Side-chain replacements in a nanobody directed at an eL8/eL30-family protein

The target is a ribosomal protein eL8/eL30/eS12/Gadd45 domain-containing protein, or possibly one domain of it. Its site combines a helical face with neighbouring strands and loops. All structures and binding outcomes here are computed predictions, and none has been measured.

The target sequence is MSDLNKLIKAKVKEGKVIMGYGEVLKLLKTQKLKKVVYANNLPADKIKMIEHNSKISKTDIEEYQGNGMDLGLVCGKPFSVGVIAIKGSEK

The starting binder, a 125-residue nanobody, is QVQLVESGGGSVQAGGSLRLSCAASGYISDFLSVGWFRQAPGKEREGVAALRVVLEEPYYADSVKGRFTVSLDNAKNTVYLQMNSLKPEDTALYYCAAGNKPGPGDLSGERYEYWGQGTQVTVSA

Predicted structure:
């Protein structure tokens, strides 16, 4: 958990974090990402969709050990964030 | 309302094999996770094996790794547990479960909303 938090915070500072289910899903359909992280209260149908596209793109996927408000906080946002994507170093 | 029905339980000698099946009344593809749990007399129910349906990513308890294999046949809408190299310690009532709930790990019962009635597995020395 703290290692994942460190990664997210660092990548937010680098401008390499995309936030939002729709935006993340769009990226997953076209490329391999470094990692997708979703809040533990994301609805199951959305989780399955993210899992499907992550499997196809061979993107690492991880469940955040916290709800959308917790994930938003780590991303520096005062609102709930259900899904984020962490872009790779060159992309 | 989804019903899960286990089958394939029975008695075997140590070293033997059994294959459990779990048929669902609804589509298994509608769930996030499916899994197998067991409860031996005098013990708490424990997670044995689970599968993320979309990822097809299995998770196993340490006590069964290398001996048990969970799988899903979407066409037959059936979850299987192949149990090899059975030991007397594997004797238990085995439950099939399916769910969409958040919770710790796929081997935690908190993720599972629907449960079968169980099928008995007895392994004699």
């Amino acid at each position: 958990m703290s290692d994942l938090n460190k990664l997210i915070k660092a990548k937010v500072k680098e401008g390499k974090v995309i936030m939002g289910y729709g935006e993340v899903l769009k990226l997953l359909k076209t490329q391999k990402l470094k990692k997708v992280v979703y809040a533990n209260n994301l609805p199951a149908d959305k989780i399955k969709m993210i899992e499907h596209n992550s499997k196809i793109s061979k993107t690492d996927i991880e469940e955040y050990q916290g709800n959308g408000m917790d994930l938003g906080l780590v991303c520096g946002k005062p609102f709930s964030v259900g899904v984020i994507a962490i872009k790779g170093s060159e992309k | 309302q989804v019903q899960l029905v286990e089958s394939g339980g029975g008695s075997v000698q140590a070293g033997g094999s059994l294959r459990l099946s779990c048929a669902a009344s609804g589509y298994i593809s509608d769930f996030l996770s499916v899994g197998w749990f067991r409860q031996a007399p005098g013990k708490e129910r424990e997670g044995v094996a689970a599968l993320r349906v979309v990822l097809e990513e299995p998770y196993y308890a340490d006590s069964v790794k290398g001996r048990f294999t969970v799988s899903l046949d979407n066409a037959k809408n059936t979850v299987y547990l192949q149990m090899n190299s059975l030991k007397p310690e594997d004797t238990a009532l085995y439950y099939c479960a399916a769910g969409n709930k958040p919770g710790p790990g796929d081997l935690s019962g908190e993720r599972y909303e629907y449960w079968g009635q169980g099928t008995q597995v007895t392994v004699s020395a």

Numbering runs sequentially along each chain, without an antibody scheme. The target's helical face presents A44, I47, K48, E51, H52 and K55, with Y38, I61 and E63 on strands nearby. The binder approaches with all three complementarity-determining regions (CDRs). Each candidate is made from, and compared with, the best design so far, called the working design. Replacements always refer to the binder.

Introduced into CDR2, L55->F is a large predicted setback for binding. Leucine rests against the target's E51, whereas the phenylalanine variant cannot be placed reliably on the target. The rigid aromatic ring may be too bulky here.

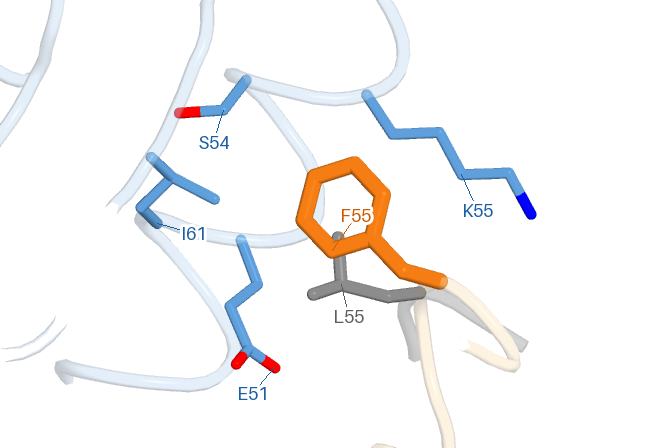
L55->F beside target E51, S54, K55 and I61, with the old side chain gray, the new one orange and target residues blue. Throughout, dashed lines are the polar contacts of just the one model drawn; the text goes by what most predictions agree on, which may be fewer bonds.

With L55->I, the binder is predicted to hold the target about as firmly. Isoleucine lies against the target's E51 just as leucine does, suggesting that an aliphatic group of this size suits the position whichever way it branches. The working design keeps leucine.

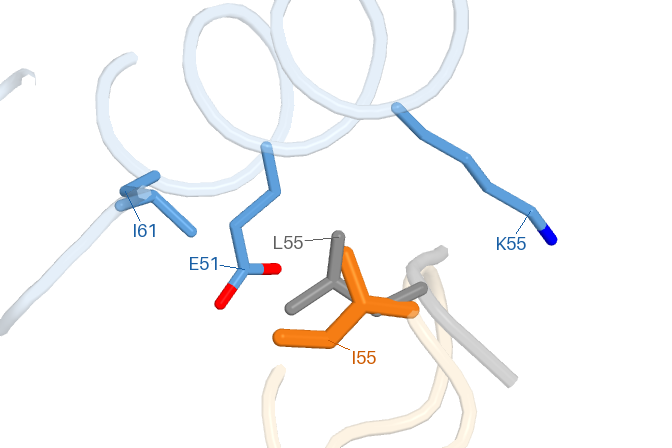
L55->I beside target E51, K55 and I61.

What S33->D/P104->G does to predicted binding is weaken it greatly. Neither the CDR1 serine nor the CDR3 proline has a stable contact with the target, yet the variant has no dependable binding pose. Contacts do not explain this, and the pair is set aside.

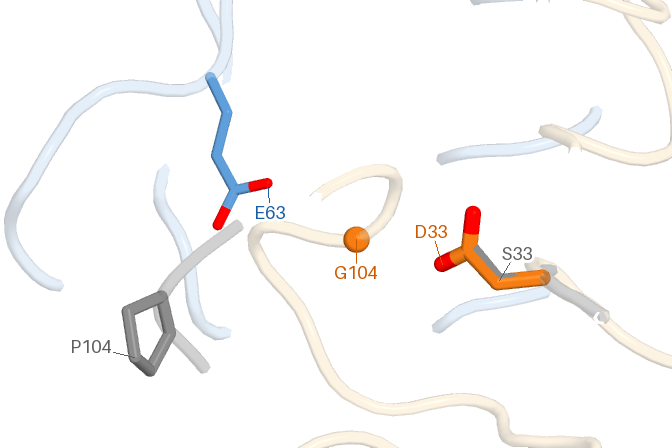
S33->D/P104->G laid onto the earlier design's pose, with target E63.

The V54->I/P104->G variant gains predicted affinity and becomes the working design. In CDR2, isoleucine keeps valine's packing against the target's K48, E51 and H52 and adds a backbone hydrogen bond to target K55. G104 only grazes the target's E63, but other CDR3 contacts appear: binder N100 hydrogen-bonds to target K48, binder P102 meets target N41, and binder G103 forms a backbone-to-backbone hydrogen bond with target N40. Fuller packing and a more flexible loop may both contribute.

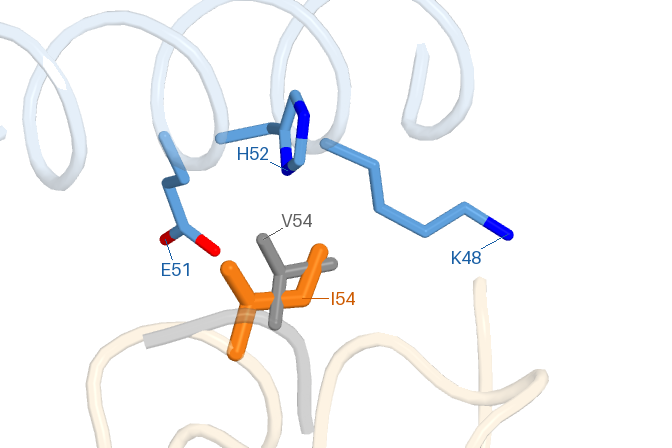
V54->I beside target K48, E51 and H52.

According to the prediction, L32->I/E57->K makes the binder better at holding the target, and both replacements are carried forward. In CDR1, L32 touches the target's I47 and K48, and isoleucine extends this patch to A44. Position 57, in CDR2, has no lasting target contact with either charge. The broader nonpolar contact is a plausible cause, although the two replacements are not separated.

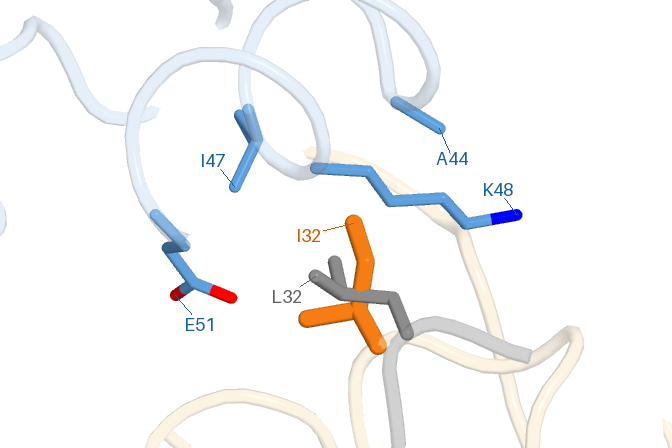
L32->I beside target A44, I47, K48 and E51.

The reversion I54->V impairs predicted binding and is not kept. Valine touches the same target residues, K48, E51 and H52, and retains the backbone hydrogen bond to target K55. That bond therefore does not require isoleucine, whose advantage probably lies in one more carbon filling the space against the helix.

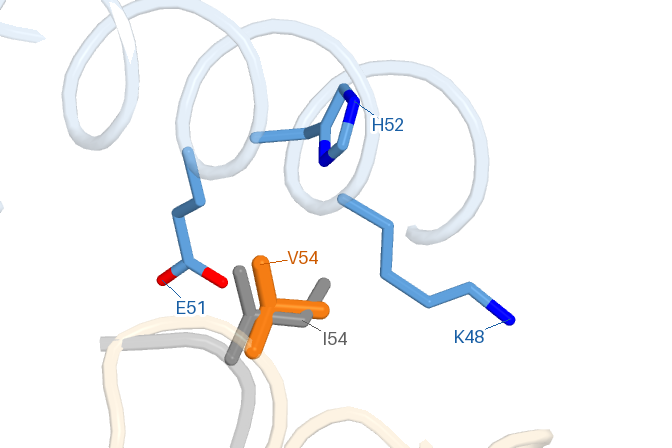
I54->V beside target K48, E51 and H52.

In this binder, I32->V/G103->S is a predicted setback. Valine still reaches the target's A44, I47 and K48, and serine preserves the backbone bond to target N40. With the partners unchanged, looser packing or a less pliable CDR3 could be responsible. Neither replacement is retained.

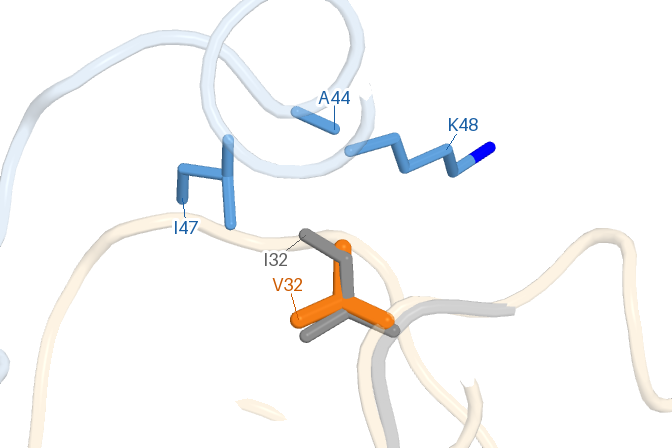
I32->V beside target A44, I47 and K48.

With S33->D alone, the binder is expected to hold the target more firmly, and this becomes the working design. Like serine, the aspartate makes no persistent target contact, so its effect appears indirect. Binder R52 packs against target E51 and gives up its salt bridge to target E63. Binder P102 moves from target N41 to N40 and I47, while binder G103 loses its backbone bond to target N40. The same aspartate fares badly alongside P104->G in the starting design, so its value evidently depends on the surrounding sequence.

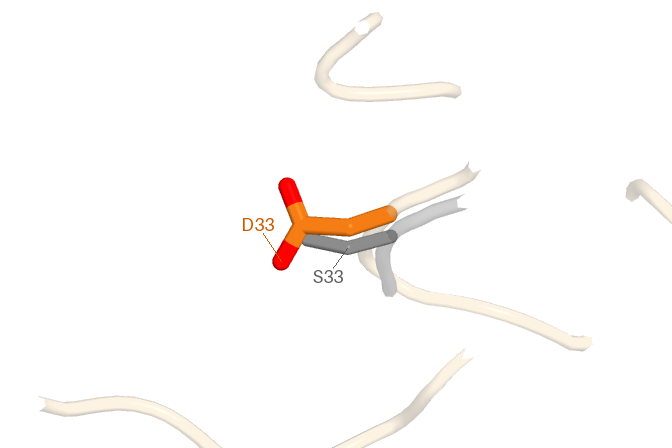
S33->D, with no target residue close enough to be drawn.

The computed effect of N100->D, in CDR3, is to weaken binding greatly. Contact with the target's A44 remains, and the hydrogen bond to target K48 becomes a salt bridge. This looks favorable, but a carboxylate is costlier to strip of water than a neutral amide, and the ion pair may not repay that cost. Asparagine stays.

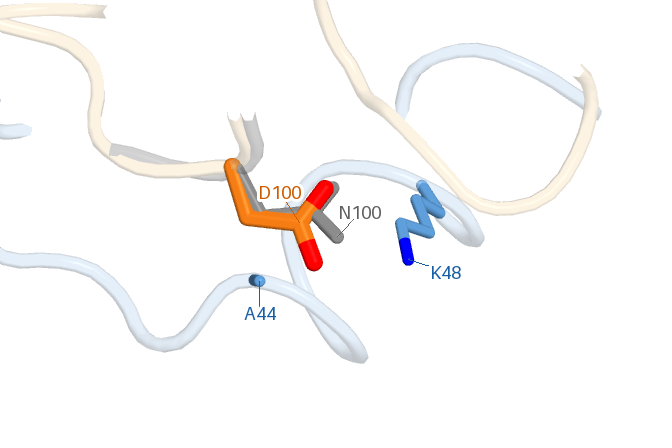
N100->D beside target A44 and K48.

The I54->R variant loses much of its predicted affinity and is discarded. Isoleucine's packing on the target's K48, E51 and H52 gives way to an uncertain pose. Arginine could in principle pair with that glutamate, but its length and its charge, close to the lysine, probably fit poorly where a compact nonpolar group serves.

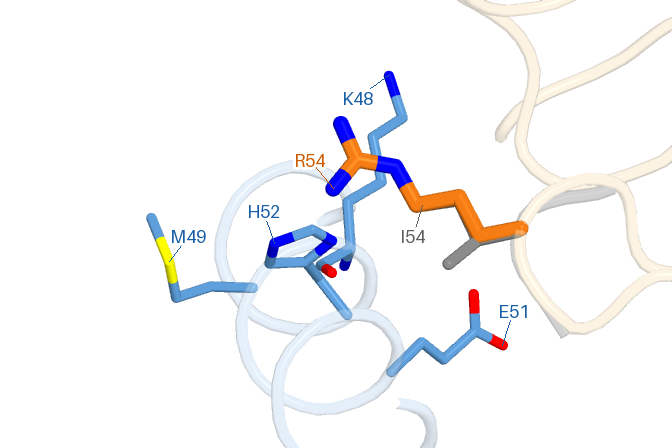
I54->R laid onto the earlier design's pose, with target K48, M49, E51 and H52.

By the prediction, F31->V/I32->S makes the binder far worse at holding the target, with no reliable pose. In the working design, F31 only brushes the target's K48, while I32 covers A44, I47 and K48. A small polar serine would serve that patch poorly, though the missing aromatic ring might also unsettle CDR1. The pair is dropped.

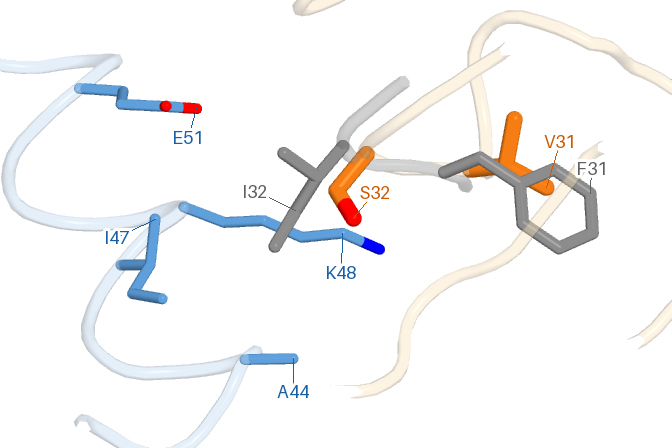
F31->V/I32->S beside target A44, I47, K48 and E51.

I54->V/G109->T reduces predicted binding and is not adopted. Valine keeps isoleucine's partners, and position 109 in CDR3 makes no steady contact before or after. Binder N100, however, loses its hydrogen bond to target K48. Since valine is already unfavorable alone in an earlier design, the threonine need not be the cause.

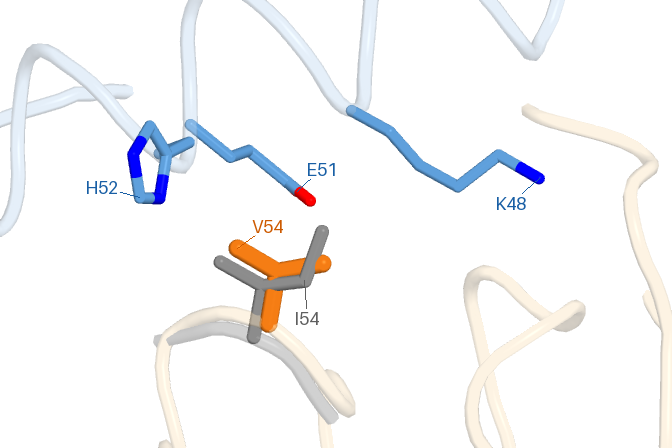
I54->V beside target K48, E51 and H52.

Introduced into CDR3, N100->V/P102->L is a large setback for modelled binding. Valine still touches the target's A44 but cannot hydrogen-bond to K48. Leucine adds the target's Y38 and E63 to proline's partners, N40 and I47, and binder R52 regains its salt bridge to target E63. The wider contact apparently cannot offset the loss of the amide, of proline's rigidity, or of both. The working design stands.

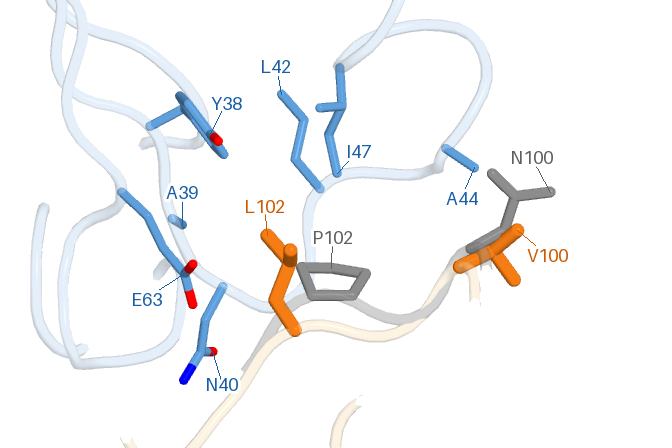
N100->V/P102->L beside target Y38, A39, N40, L42, A44, I47 and E63.

With I54->V/N100->D, the binder is predicted to hold the target far less firmly. Both original residues touch the target's K48, and with both replaced no convincing pose emerges. Each replacement is unfavorable alone, and neither rescues the other, so the pair is rejected.

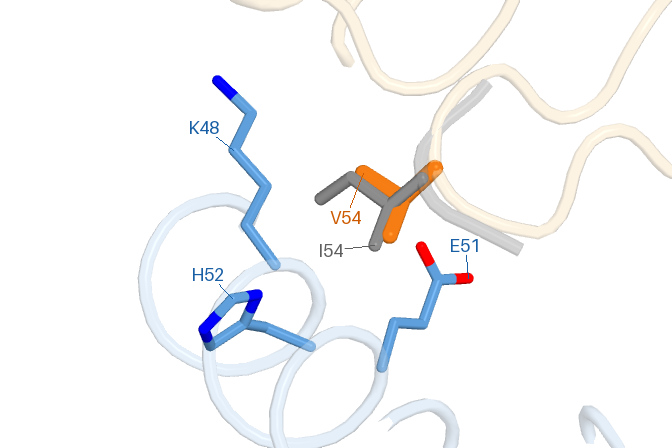
I54->V beside target K48, E51 and H52.

What I32->D does to computed binding is weaken it sharply, leaving the pose undetermined. Aspartate might seem a partner for the target's K48, but isoleucine also covers target A44 and I47, where a charge would be poorly accommodated. This single replacement supports the need for a nonpolar side chain, and I32 stays.

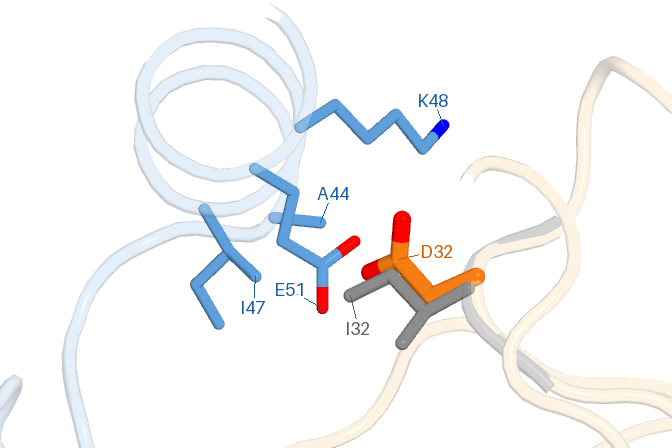
I32->D laid onto the earlier design's pose, with target A44, I47, K48 and E51.

The I54->V variant, now made alone in the design carrying D33, loses predicted affinity. Its own contacts persist, but the hydrogen bond from binder N100 to target K48 disappears, as it does with G109->T present. Isoleucine, which is kept, may help hold that lysine in position for CDR3.

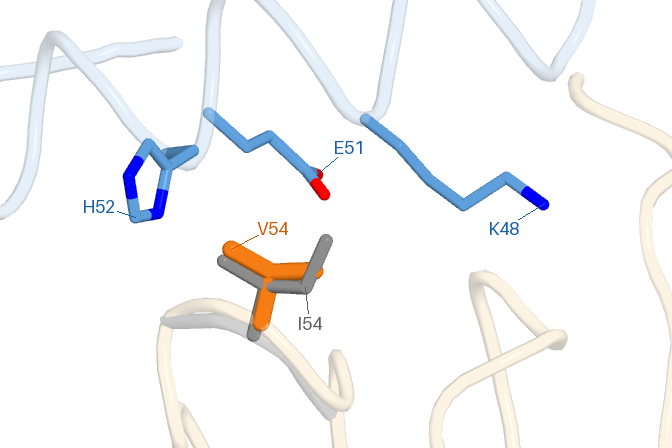
I54->V beside target K48, E51 and H52.

According to the model, I54->V/L55->F leaves the binder far worse at holding the target. In the working design, L55 lies against the target's E51 and I61, next to the helix contacts of binder I54. The variant has no trustworthy pose, suggesting that a smaller neighbour does not make room for the ring, and it is set aside.

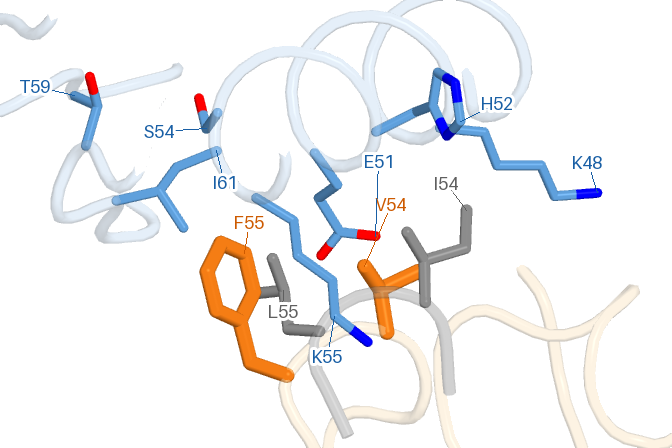
I54->V/L55->F beside target K48, E51, H52, S54, K55, T59 and I61.

P102->R impairs predicted binding and is not kept. Arginine maintains proline's contacts with the target's N40 and I47 and forms a salt bridge to target E63, as does binder R52. However, binder G103 loses its backbone hydrogen bond to that glutamate, and binder D106 comes close to it, pairing like charges. These costs, perhaps with a looser loop, seem to outweigh the new bridges.

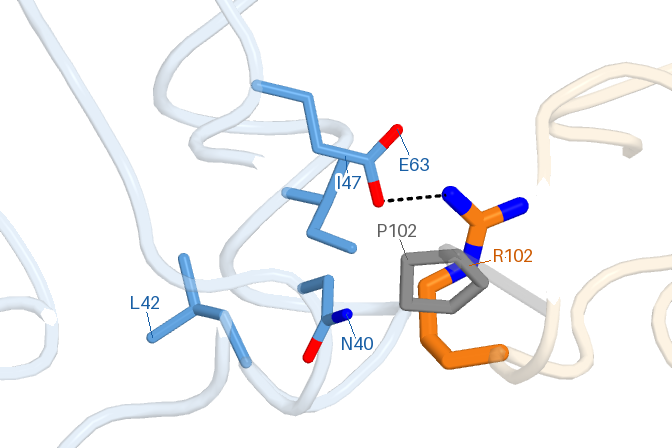
P102->R beside target N40, L42, I47 and E63.

The best design overall carries L32->I/S33->D/V54->I/E57->K/P104->G. It is predicted to bind far better than the starting nanobody, and its interface is modelled with confidence.

Its sequence is QVQLVESGGGSVQAGGSLRLSCAASGYISDFIDVGWFRQAPGKEREGVAALRVILEKPYYADSVKGRFTVSLDNAKNTVYLQMNSLKPEDTALYYCAAGNKPGGGDLSGERYEYWGQGTQVTVSA

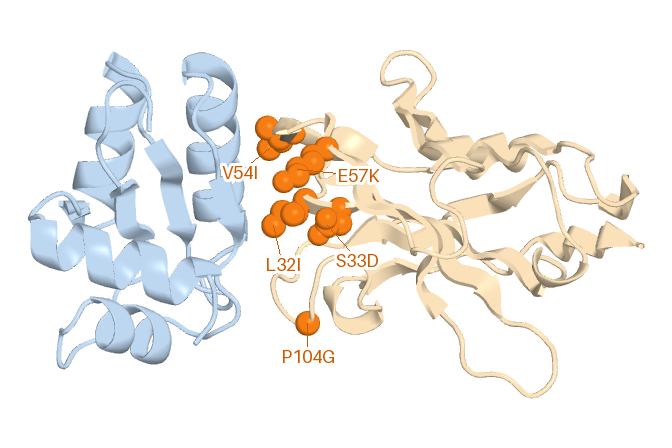
The whole final complex, with the target pale blue, the binder pale orange and side chains that differ from the start as orange spheres.

The predictions favor a binder that covers the target's helix with medium-sized aliphatic side chains: isoleucine at 32 against target A44, I47 and K48, isoleucine at 54 against target K48, E51 and H52, and leucine at 55 against target E51 and I61. Isoleucine does about as well at 55 in the starting design. In CDR3, they favor a neutral asparagine at 100 bonded to target K48, and proline at 102 against target N40 and I47. Binder D33 helps in the improved background without a direct contact, while K57 and G104 are supported only as members of pairs.

Polar contacts, not themselves tested by a lone replacement, complete the modelled interface. Binder R52 engages target Y38 and E51, binder E56 pairs with target K55, binder R111 and the G103 backbone meet target E63, and the backbone of binder D30 bonds to target K48. The predictions disfavor an aromatic ring at binder position 55, valine or arginine at 54, aspartate at 32 or 100, and arginine at 102. Despite the charges on this site, they reward close nonpolar packing over salt bridges added at these positions.